Designing a nanobody against a Chitinophaga DUF2185 protein

The target is a DUF2185 domain-containing protein from Chitinophaga, possibly a single domain of a longer chain. Its binding site spans several strands bearing aromatic side chains, the neighboring loops, one of them strongly acidic, and the C-terminal tail.

Target sequence: MNVAVFTTRYVYREGKPILYVFHHDEDGAWEFIGSDKSVNETDYMIIALEEIIKLDPSVLELADLPLGWAAYRDRTDAPWNLYLME

Starting nanobody (VHH): QVQLVESGGGLVQAGGSLRLSCTASGRTSSISRIAWFRQAPGKERDRVSAIALLTGGTWYHDSVKGRFTISRDNAKNTVYLQMNSLKPEDTAVYYCAAQLFGYIPPGGQYAYWGQGTQVTVSS

A model of the two together, with the target as the first chain:
Amino acid sequence: MNVAVFTTRYVYREGKPILYVFHHDEDGAWEFIGSDKSVNETDYMIIALEEIIKLDPSVLELADLPLGWAAYRDRTDAPWNLYLME
Amino acid sequence: QVQLVESGGGLVQAGGSLRLSCTASGRTSSISRIAWFRQAPGKERDRVSAIALLTGGTWYHDSVKGRFTISRDNAKNTVYLQMNSLKPEDTAVYYCAAQLFGYIPPGGQYAYWGQGTQVTVSS
Repeated sequence: MNVAVFTTRYVYREGKPILYVFHHDEDGAWEFIGSDKSVNETDYMIIALEEIIKLDPSVLELADLPLGWAAYRDRTDAPWNLYLME
Repeated sequence: QVQLVESGGGLVQAGGSLRLSCTASGRTSSISRIAWFRQAPGKERDRVSAIALLTGGTWYHDSVKGRFTISRDNAKNTVYLQMNSLKPEDTAVYYCAAQLFGYIPPGGQYAYWGQGTQVTVSS
């Protein structure tokens, strides 16, 4: 129920839009980030998935995103574009 | 801004072992993932294994599961690929590649690549 996911302080603290979602095949991790250009490990945060959904319920559209796949969009009211990661 | 150098390749008989090393320099704190790829003559480049540096999670292509092990040594900024029970089909140039944290355009996920190290497995 309360799954741990990765995001950045830009999304969670500064309210930047979620524009990229990754479902990584190395560890099954979910990652929700914006388009911030300079990101280091220390900008990352682990939070509950429930908190991401509260911020932007449109991420629920990606519930079936398979392992190794990602989604992107140009803005929060645009459709998600799905792609297979390398 | 990130440089990768592979080492440890060579000629080995089938059933043998090799350990490849990938040493990173430059802005290594920006690296989110290191992967090993390989490319045999006339074939496409394939991802062999990867490690997520934030979590330690690992991924293996089915063709190498149980034979290859990826690991890291944080003190040396080095990722290893231990290759056991080598087969002639493993013959290829092996490349290490790095993915950075943050925004990554589709198709550009591994932005930094080493020059490659040859692995040749004789029957």

Every structure and every effect on binding described here is computed, not measured. Residues are numbered sequentially along each chain, not by an antibody scheme.

At the start, the nanobody's Arg33 in CDR1, Arg47 in the framework, and Thr55 and Trp59 in CDR2 face the target's acidic loop of Asp25, Glu26 and Asp27. CDR3 reaches from the area around target Tyr44 to the tail at Glu86. Each mutant is compared with the reference, meaning the best design so far.

1. Gln109Pro replaces a CDR3 glutamine that lies against target Met85 and Glu86 and hydrogen-bonds to the Glu86 backbone. The mutant ranks worse. Proline keeps only the Met85 contact, and the binder's Pro106 leaves target Tyr72 and Tyr83. A rigid residue with no hydrogen-bond donor may be a poor partner for the tail.

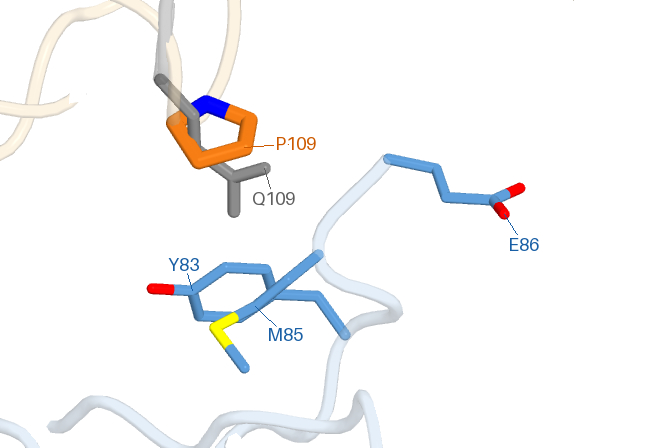
Gln109Pro beside target Tyr83, Met85 and Glu86, with the old side chain in gray, the new one in orange and target residues in blue. These views use one predicted model apiece and draw its polar contacts as dashes; the text follows the consensus of the predictions, so the two can differ.

2. Trp59Leu + Pro106Phe + Tyr110His alters CDR2 and CDR3. Trp59 covers target Asp25 and Glu26 and hydrogen-bonds to Asp25, Pro106 rests on target Tyr72 and Tyr83, and Tyr110 meets target Glu86. The combination comes out behind in the prediction. Leu59 loses the hydrogen bond and Phe106 keeps only Tyr72, while His110 gains a hydrogen bond to Glu86 as the binder's Gln109 loses its own. The losses seem to outweigh the gains, but no single substitution can be blamed.

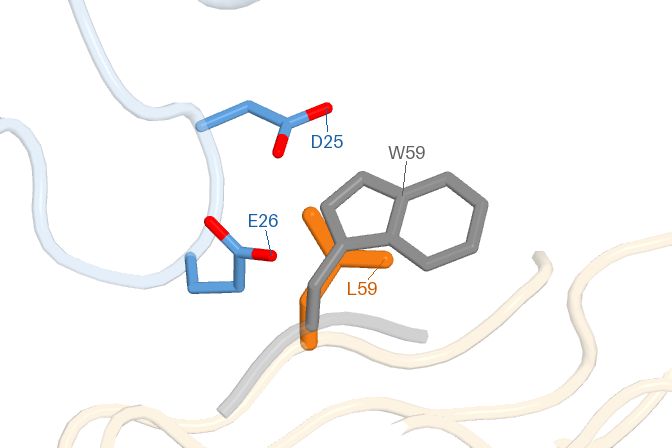
Trp59Leu next to target Asp25 and Glu26.

3. Tyr103Phe removes the hydroxyl from a CDR3 residue that touches target Tyr20 and Ser35 and hydrogen-bonds to Tyr20. It ranks about the same, so the reference stays. Phenylalanine preserves the packing, and its backbone bonds to that of target Asp36, suggesting that the hydroxyl is dispensable.

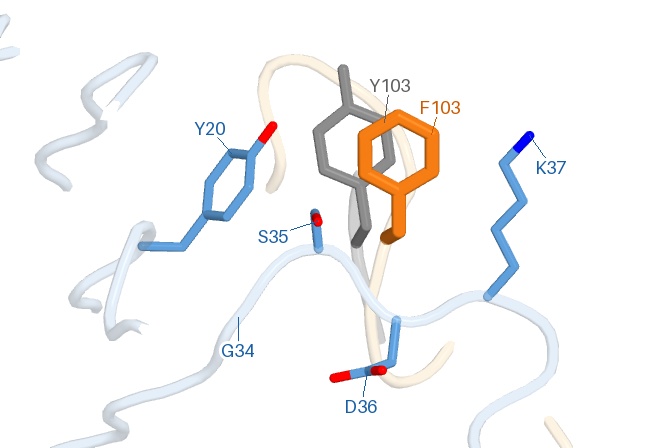
Tyr103Phe with target Tyr20, Ser35 and Asp36.

4. Thr55Leu + Phe101Ser + Pro106Val changes separate patches. Thr55 contacts target Phe6 and hydrogen-bonds to Asp27, Phe101 in CDR3 nestles among target Val39, Asn40, Glu41 and Tyr44, and Pro106 meets target Tyr72 and Tyr83. This mutant is expected to be a far weaker binder, and the model cannot place it reliably. Losing the broad Phe101 ring is one plausible cause, though the other substitutions may matter as much.

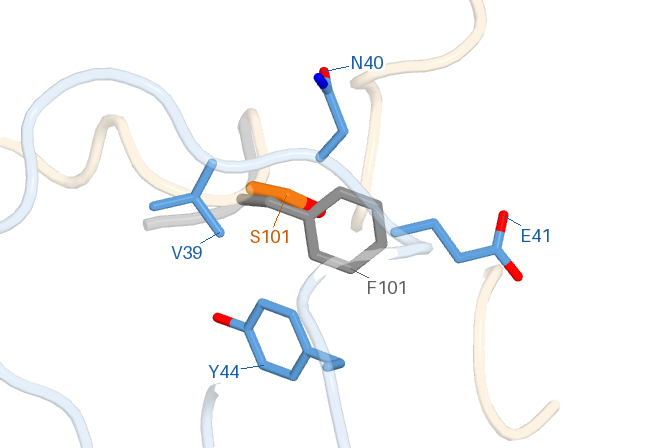
Phe101Ser laid onto the reference pose, among target Val39, Asn40, Glu41 and Tyr44.

5. Gly102Met adds a side chain where the CDR3 backbone hydrogen-bonds to target Tyr44. By the model, the result is less likely to bind. Methionine reaches target Lys37, but the Tyr44 bond disappears, as does the contact between binder Gln109 and target Met85. Glycine probably lets the loop approach in a way that a bulky residue cannot.

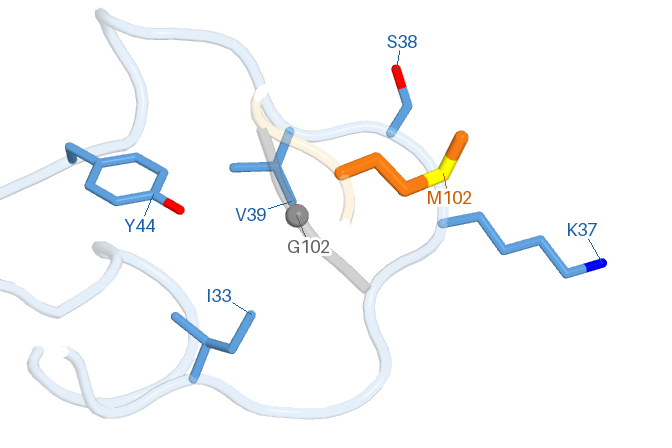
Gly102Met near target Lys37, Val39 and Tyr44.

6. Ala52Glu + Phe101Ile + Gly107Leu replaces the ring beside target Tyr44 and enlarges two small residues: Ala52 in CDR2, which grazes target Glu26 and Asp27, and Gly107 in CDR3, which grazes target Glu86. The mutant ranks far worse and has no dependable binding geometry. A glutamate beside the acidic loop could be repelled, but that effect cannot be separated from the CDR3 changes.

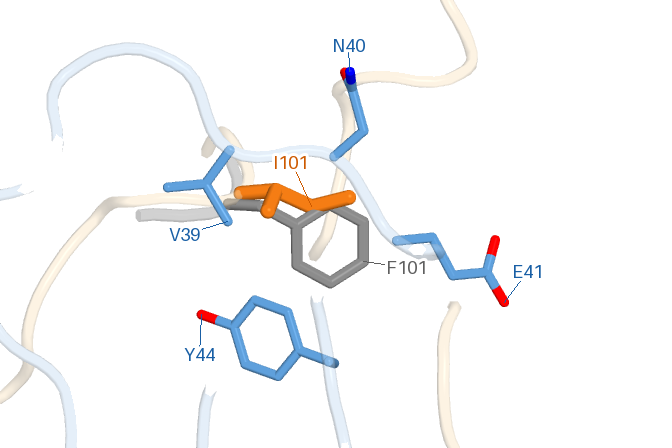
Phe101Ile laid onto the reference pose, with target Val39, Asn40, Glu41 and Tyr44.

7. Gln109Ser shortens the residue that lies along target Met85 and Glu86. The prediction is essentially level, and the substitution is not kept. Serine only brushes Glu86, and the binder's Pro106 and Tyr110 lose their packing. The contacts do not explain why this costs so little, but the result hints that proline's problem here lies in its backbone constraints more than in the missing glutamine.

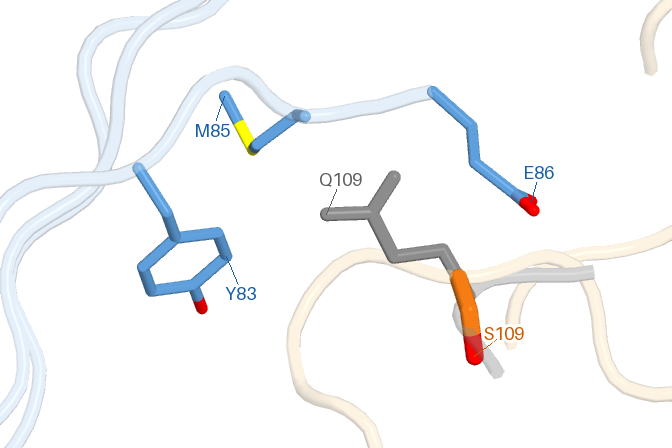
Gln109Ser beside target Tyr83, Met85 and Glu86.

8. Leu54Asp + Trp59Ile + Tyr103Ile replaces a CDR2 leucine that sits against target Phe6 and Glu41, along with the aromatics at target Asp25 and Tyr20. It comes out far behind in the prediction, with no trustworthy pose. Aspartate would put a negative charge between a hydrophobic ring and a glutamate, which may compound the loss of the two aromatics.

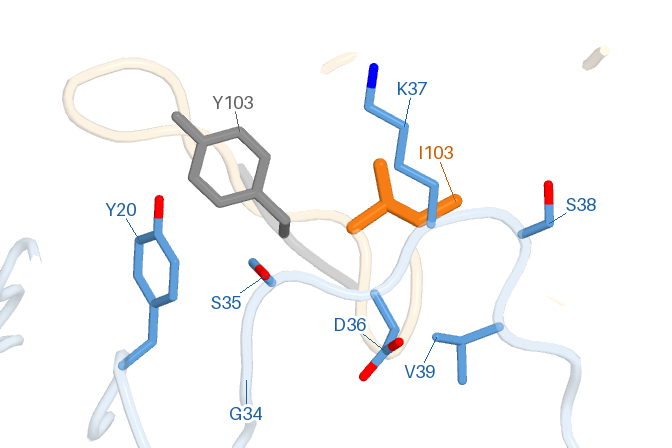
Tyr103Ile with target Tyr20 and the stretch from Gly34 to Val39.

9. Arg33Leu removes a CDR1 arginine that leans on and hydrogen-bonds to target His24 and forms a salt bridge with Glu26. The model finds this mutant far less likely to bind and gives no convincing complex. Because the substitution stands alone, it is good evidence that Arg33 is an anchor, probably through the charge, reach and hydrogen bonding that leucine lacks.

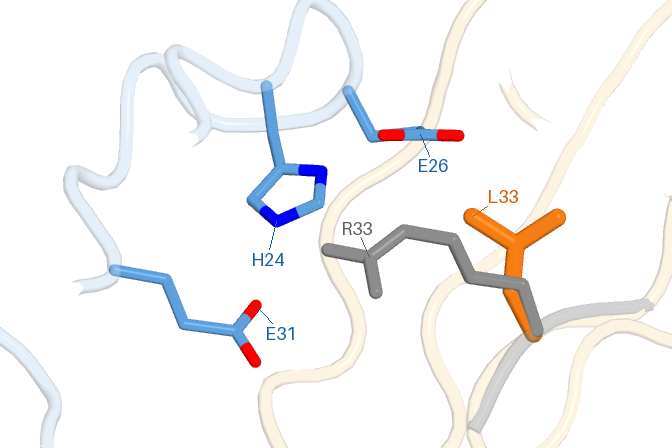
Arg33Leu laid onto the reference pose, near target His24, Glu26 and Glu31.

10. Ser30His changes a CDR1 serine that hydrogen-bonds to target Asn40. The ranking hardly moves, and the reference is unchanged. Histidine rests against Asn40 without the hydrogen bond, so this position appears to accept either kind of contact.

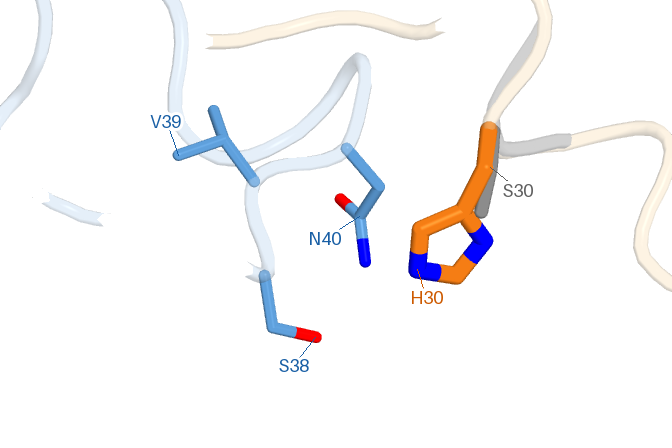
Ser30His beside target Ser38, Val39 and Asn40.

11. Tyr103Thr removes the whole ring that faces target Tyr20 and Ser35. It ranks on a par with the reference and is not adopted. Threonine still touches both residues, without the hydrogen bond to Tyr20. Together with the phenylalanine mutant, this suggests that modest packing is enough here.

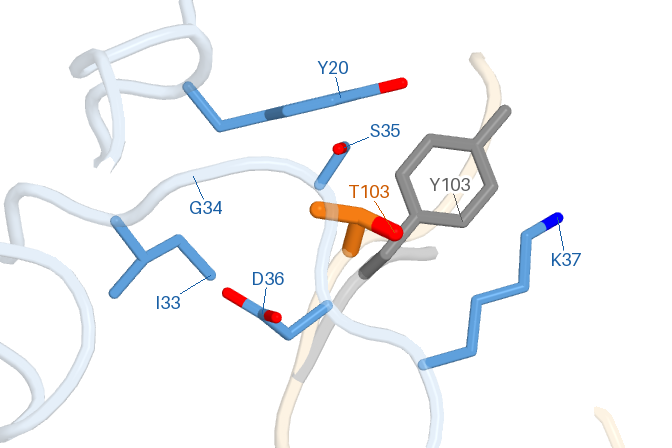
Tyr103Thr with target Tyr20, Ile33 and Ser35.

12. Trp59Arg puts a positive charge in place of the indole covering target Asp25 and Glu26. The mutant is expected to be a weaker binder. Arginine does form a salt bridge with Asp25, but backbone hydrogen bonds are lost between binder Thr58 and target Glu26, and between binder Gly102 and target Tyr44. The flat indole may seat the nanobody in a way that an extra charge pair cannot replace.

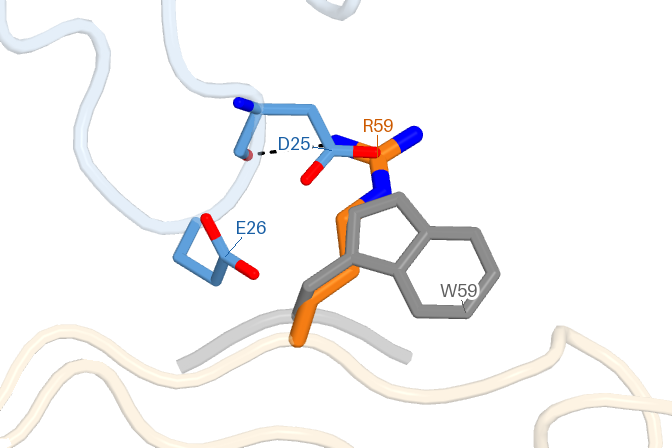
Trp59Arg next to target Asp25 and Glu26.

13. Leu54Gly + Gly57Leu + Tyr103Ser strips the side chain from beside target Phe6 and Glu41, enlarges a CDR2 glycine that skims target Glu26 and Asp27, and shrinks the residue at target Tyr20. It ranks far worse, and its placement is uncertain. Since position 103 tolerates threonine, the CDR2 changes are the likelier cause, although neither is tested alone.

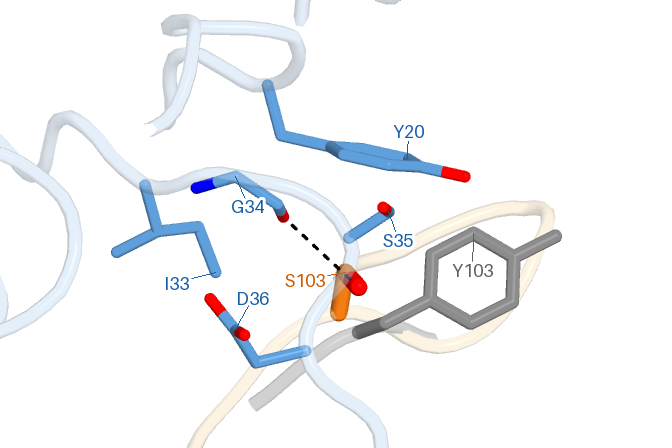
Tyr103Ser with target Tyr20, Ile33 and Ser35.

14. Ser29Ala takes the hydroxyl off a CDR1 residue at the fringe of target Asn40 and Glu41. The prediction is about even, so serine stays. Alanine makes the same glancing contacts, consistent with a side chain that contributes little.

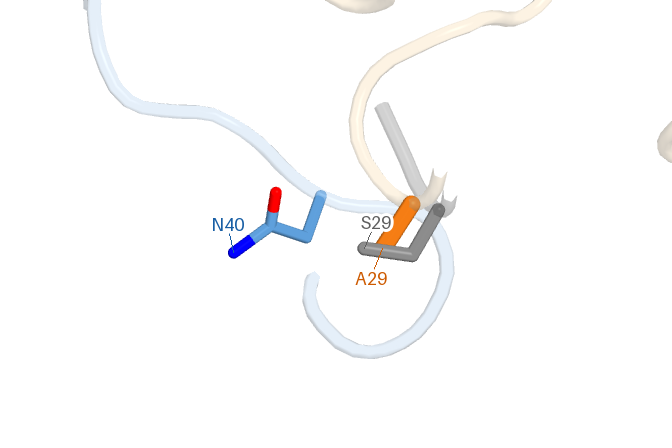
Ser29Ala near target Asn40.

15. Ser30Asn + Ala52Leu + Gly108Lys changes the serine bonded to target Asn40, the alanine at the edge of target Glu26 and Asp27, and a CDR3 glycine with no stable contact. The mutant comes out ahead in the prediction and becomes the reference. Leu52 now fits against target His24 and Glu26, while Asn30 loses its hydrogen bond and Lys108 only skirts target Glu86. Elsewhere some packing is lost, but binder Ser29 bonds to target Asn40 and binder Gln109 to the backbone of target Leu84. Leucine may fill spare room and lysine may suit the acidic surroundings, but the credit belongs to the set.

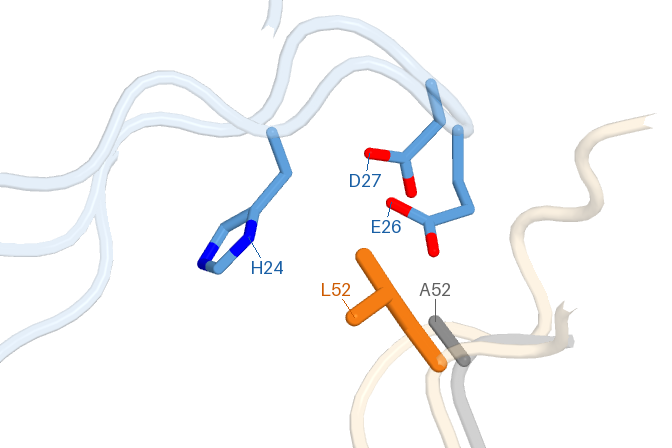
Ala52Leu beside target His24, Glu26 and Asp27.

16. Leu54Val + Thr55Ser + Tyr110Asp is built on this new reference. There, Leu54 contacts target Phe6, Glu41 and Tyr44, Thr55 contacts Phe6 and bonds to target Asp27, and Tyr110 lies against target Glu86 and bonds to its backbone. By the model, the mutant is far less likely to bind, and no reliable pose emerges. Thinner packing around Phe6 and a new negative charge near Glu86 could both contribute.

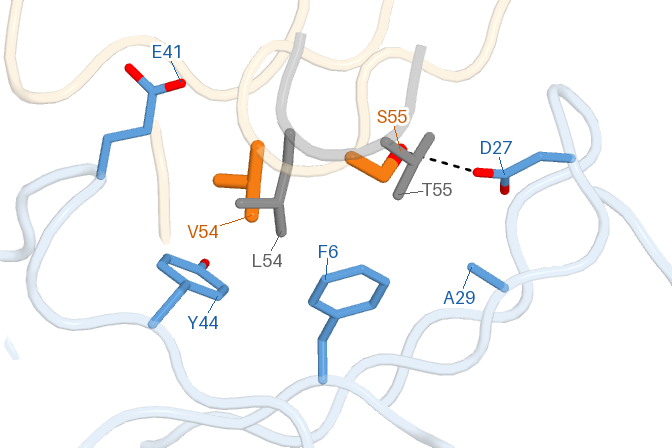
Leu54Val + Thr55Ser with target Phe6, Asp27, Glu41 and Tyr44.

17. Pro106Val puts a branched side chain in place of the ring resting on target Tyr72 and Tyr83. It ranks far worse. Valine makes no lasting contact with the target, and the binder's Arg33 and Arg47 rearrange their contacts around the acidic loop. Branching close to the backbone may fit poorly in this part of CDR3.

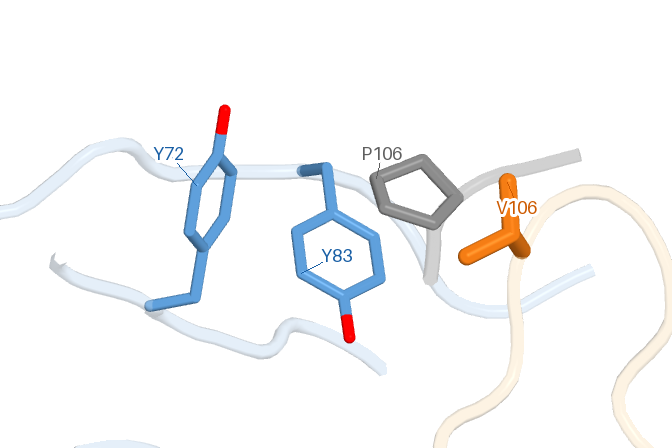
Pro106Val near target Tyr72 and Tyr83.

18. Pro106Ala trims the same proline, at target Tyr72 and Tyr83, to a methyl side chain. This mutant is expected to be a stronger binder and becomes the reference. Alanine keeps the Tyr83 contact, and the pose shifts. Binder Arg33 trades its hydrogen bond to target His24 for packing there and a salt bridge to Asp27, but it does so with valine too, so that alone cannot explain the gain. More likely, alanine relaxes the loop while being small enough to stay against Tyr83.

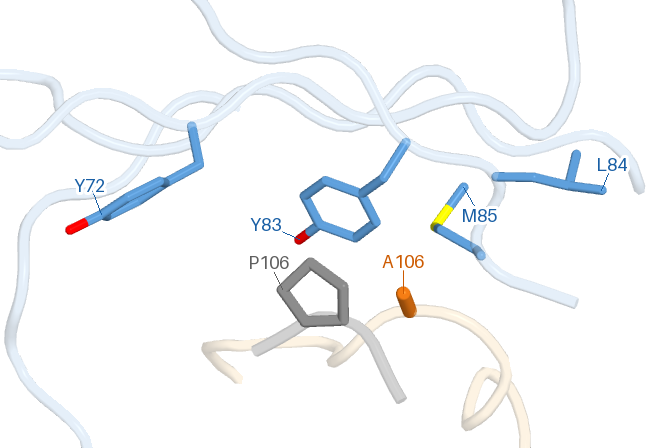
Pro106Ala with target Tyr72, Tyr83, Leu84 and Met85.

19. Ser29Thr + Tyr103His + Ile104Leu starts from the shifted pose. Ser29 shares a backbone hydrogen bond with target Glu41, Tyr103 touches target Tyr20, and Ile104 in CDR3 sits against target Phe22 and Met85 while its backbone bonds to Tyr83. The mutant comes out far behind in the prediction. His103 still meets Tyr20, but Thr29 loses its bond and Leu104 retains only Phe22. Binder Ala106 also leaves Tyr83, and Gly107 loses a backbone bond to target Leu84. Isoleucine's shape may help hold CDR3 along the tail, though its effect is not isolated.

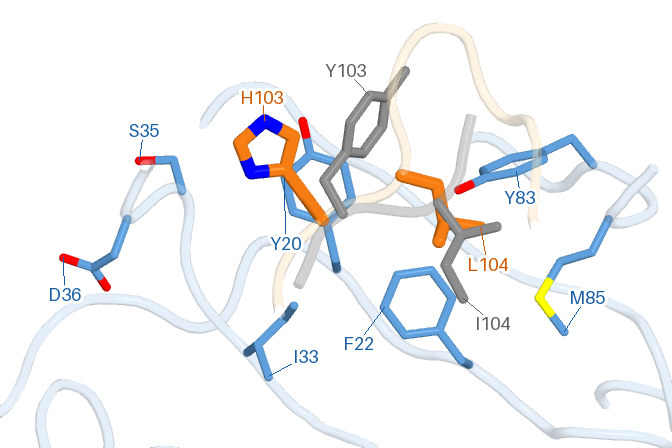
Tyr103His + Ile104Leu among target Tyr20, Phe22, Tyr83 and Met85.

The best design overall is mutant 18, which carries Ser30Asn + Ala52Leu + Pro106Ala + Gly108Lys. It ranks better than the start, and its interface is predicted with moderate confidence.

Final nanobody: QVQLVESGGGLVQAGGSLRLSCTASGRTSNISRIAWFRQAPGKERDRVSAILLLTGGTWYHDSVKGRFTISRDNAKNTVYLQMNSLKPEDTAVYYCAAQLFGYIPAGKQYAYWGQGTQVTVSS

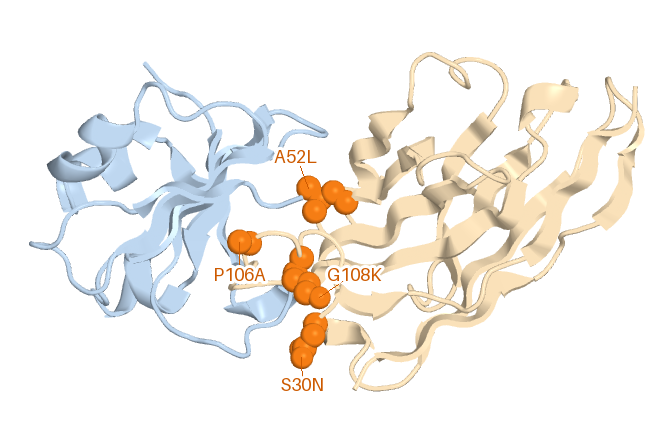
The final complex, with the target in pale blue, the binder in pale orange and side chains that differ from the start as orange spheres.

At the target's acidic loop, the predictions favor a binder that combines positive charge with close packing. Arg33 has the clearest support, and Arg47 adds salt bridges, though it is never varied. Position 59 does better with tryptophan than with arginine, so matching charge is not enough. Binder Leu52, Leu54 and Thr55 cover target Phe6, with the evidence for them coming only from combined substitutions.

In CDR3, the favored design keeps Phe101 and Gly102 at target Tyr44, Ile104 against target Phe22 and Met85, and a small alanine at 106 against target Tyr83. Binder residues 107 to 109 then pair backbone to backbone with target Leu84 and Met85. Positions 29, 30 and 103 tolerate the single substitutions tried in the starting design. The predictions disfavor leucine at 33, methionine at 102, valine at 106 and proline at 109. Less directly, they warn against shrinking Leu54 or Phe101, and against adding negative charge opposite this already acidic surface.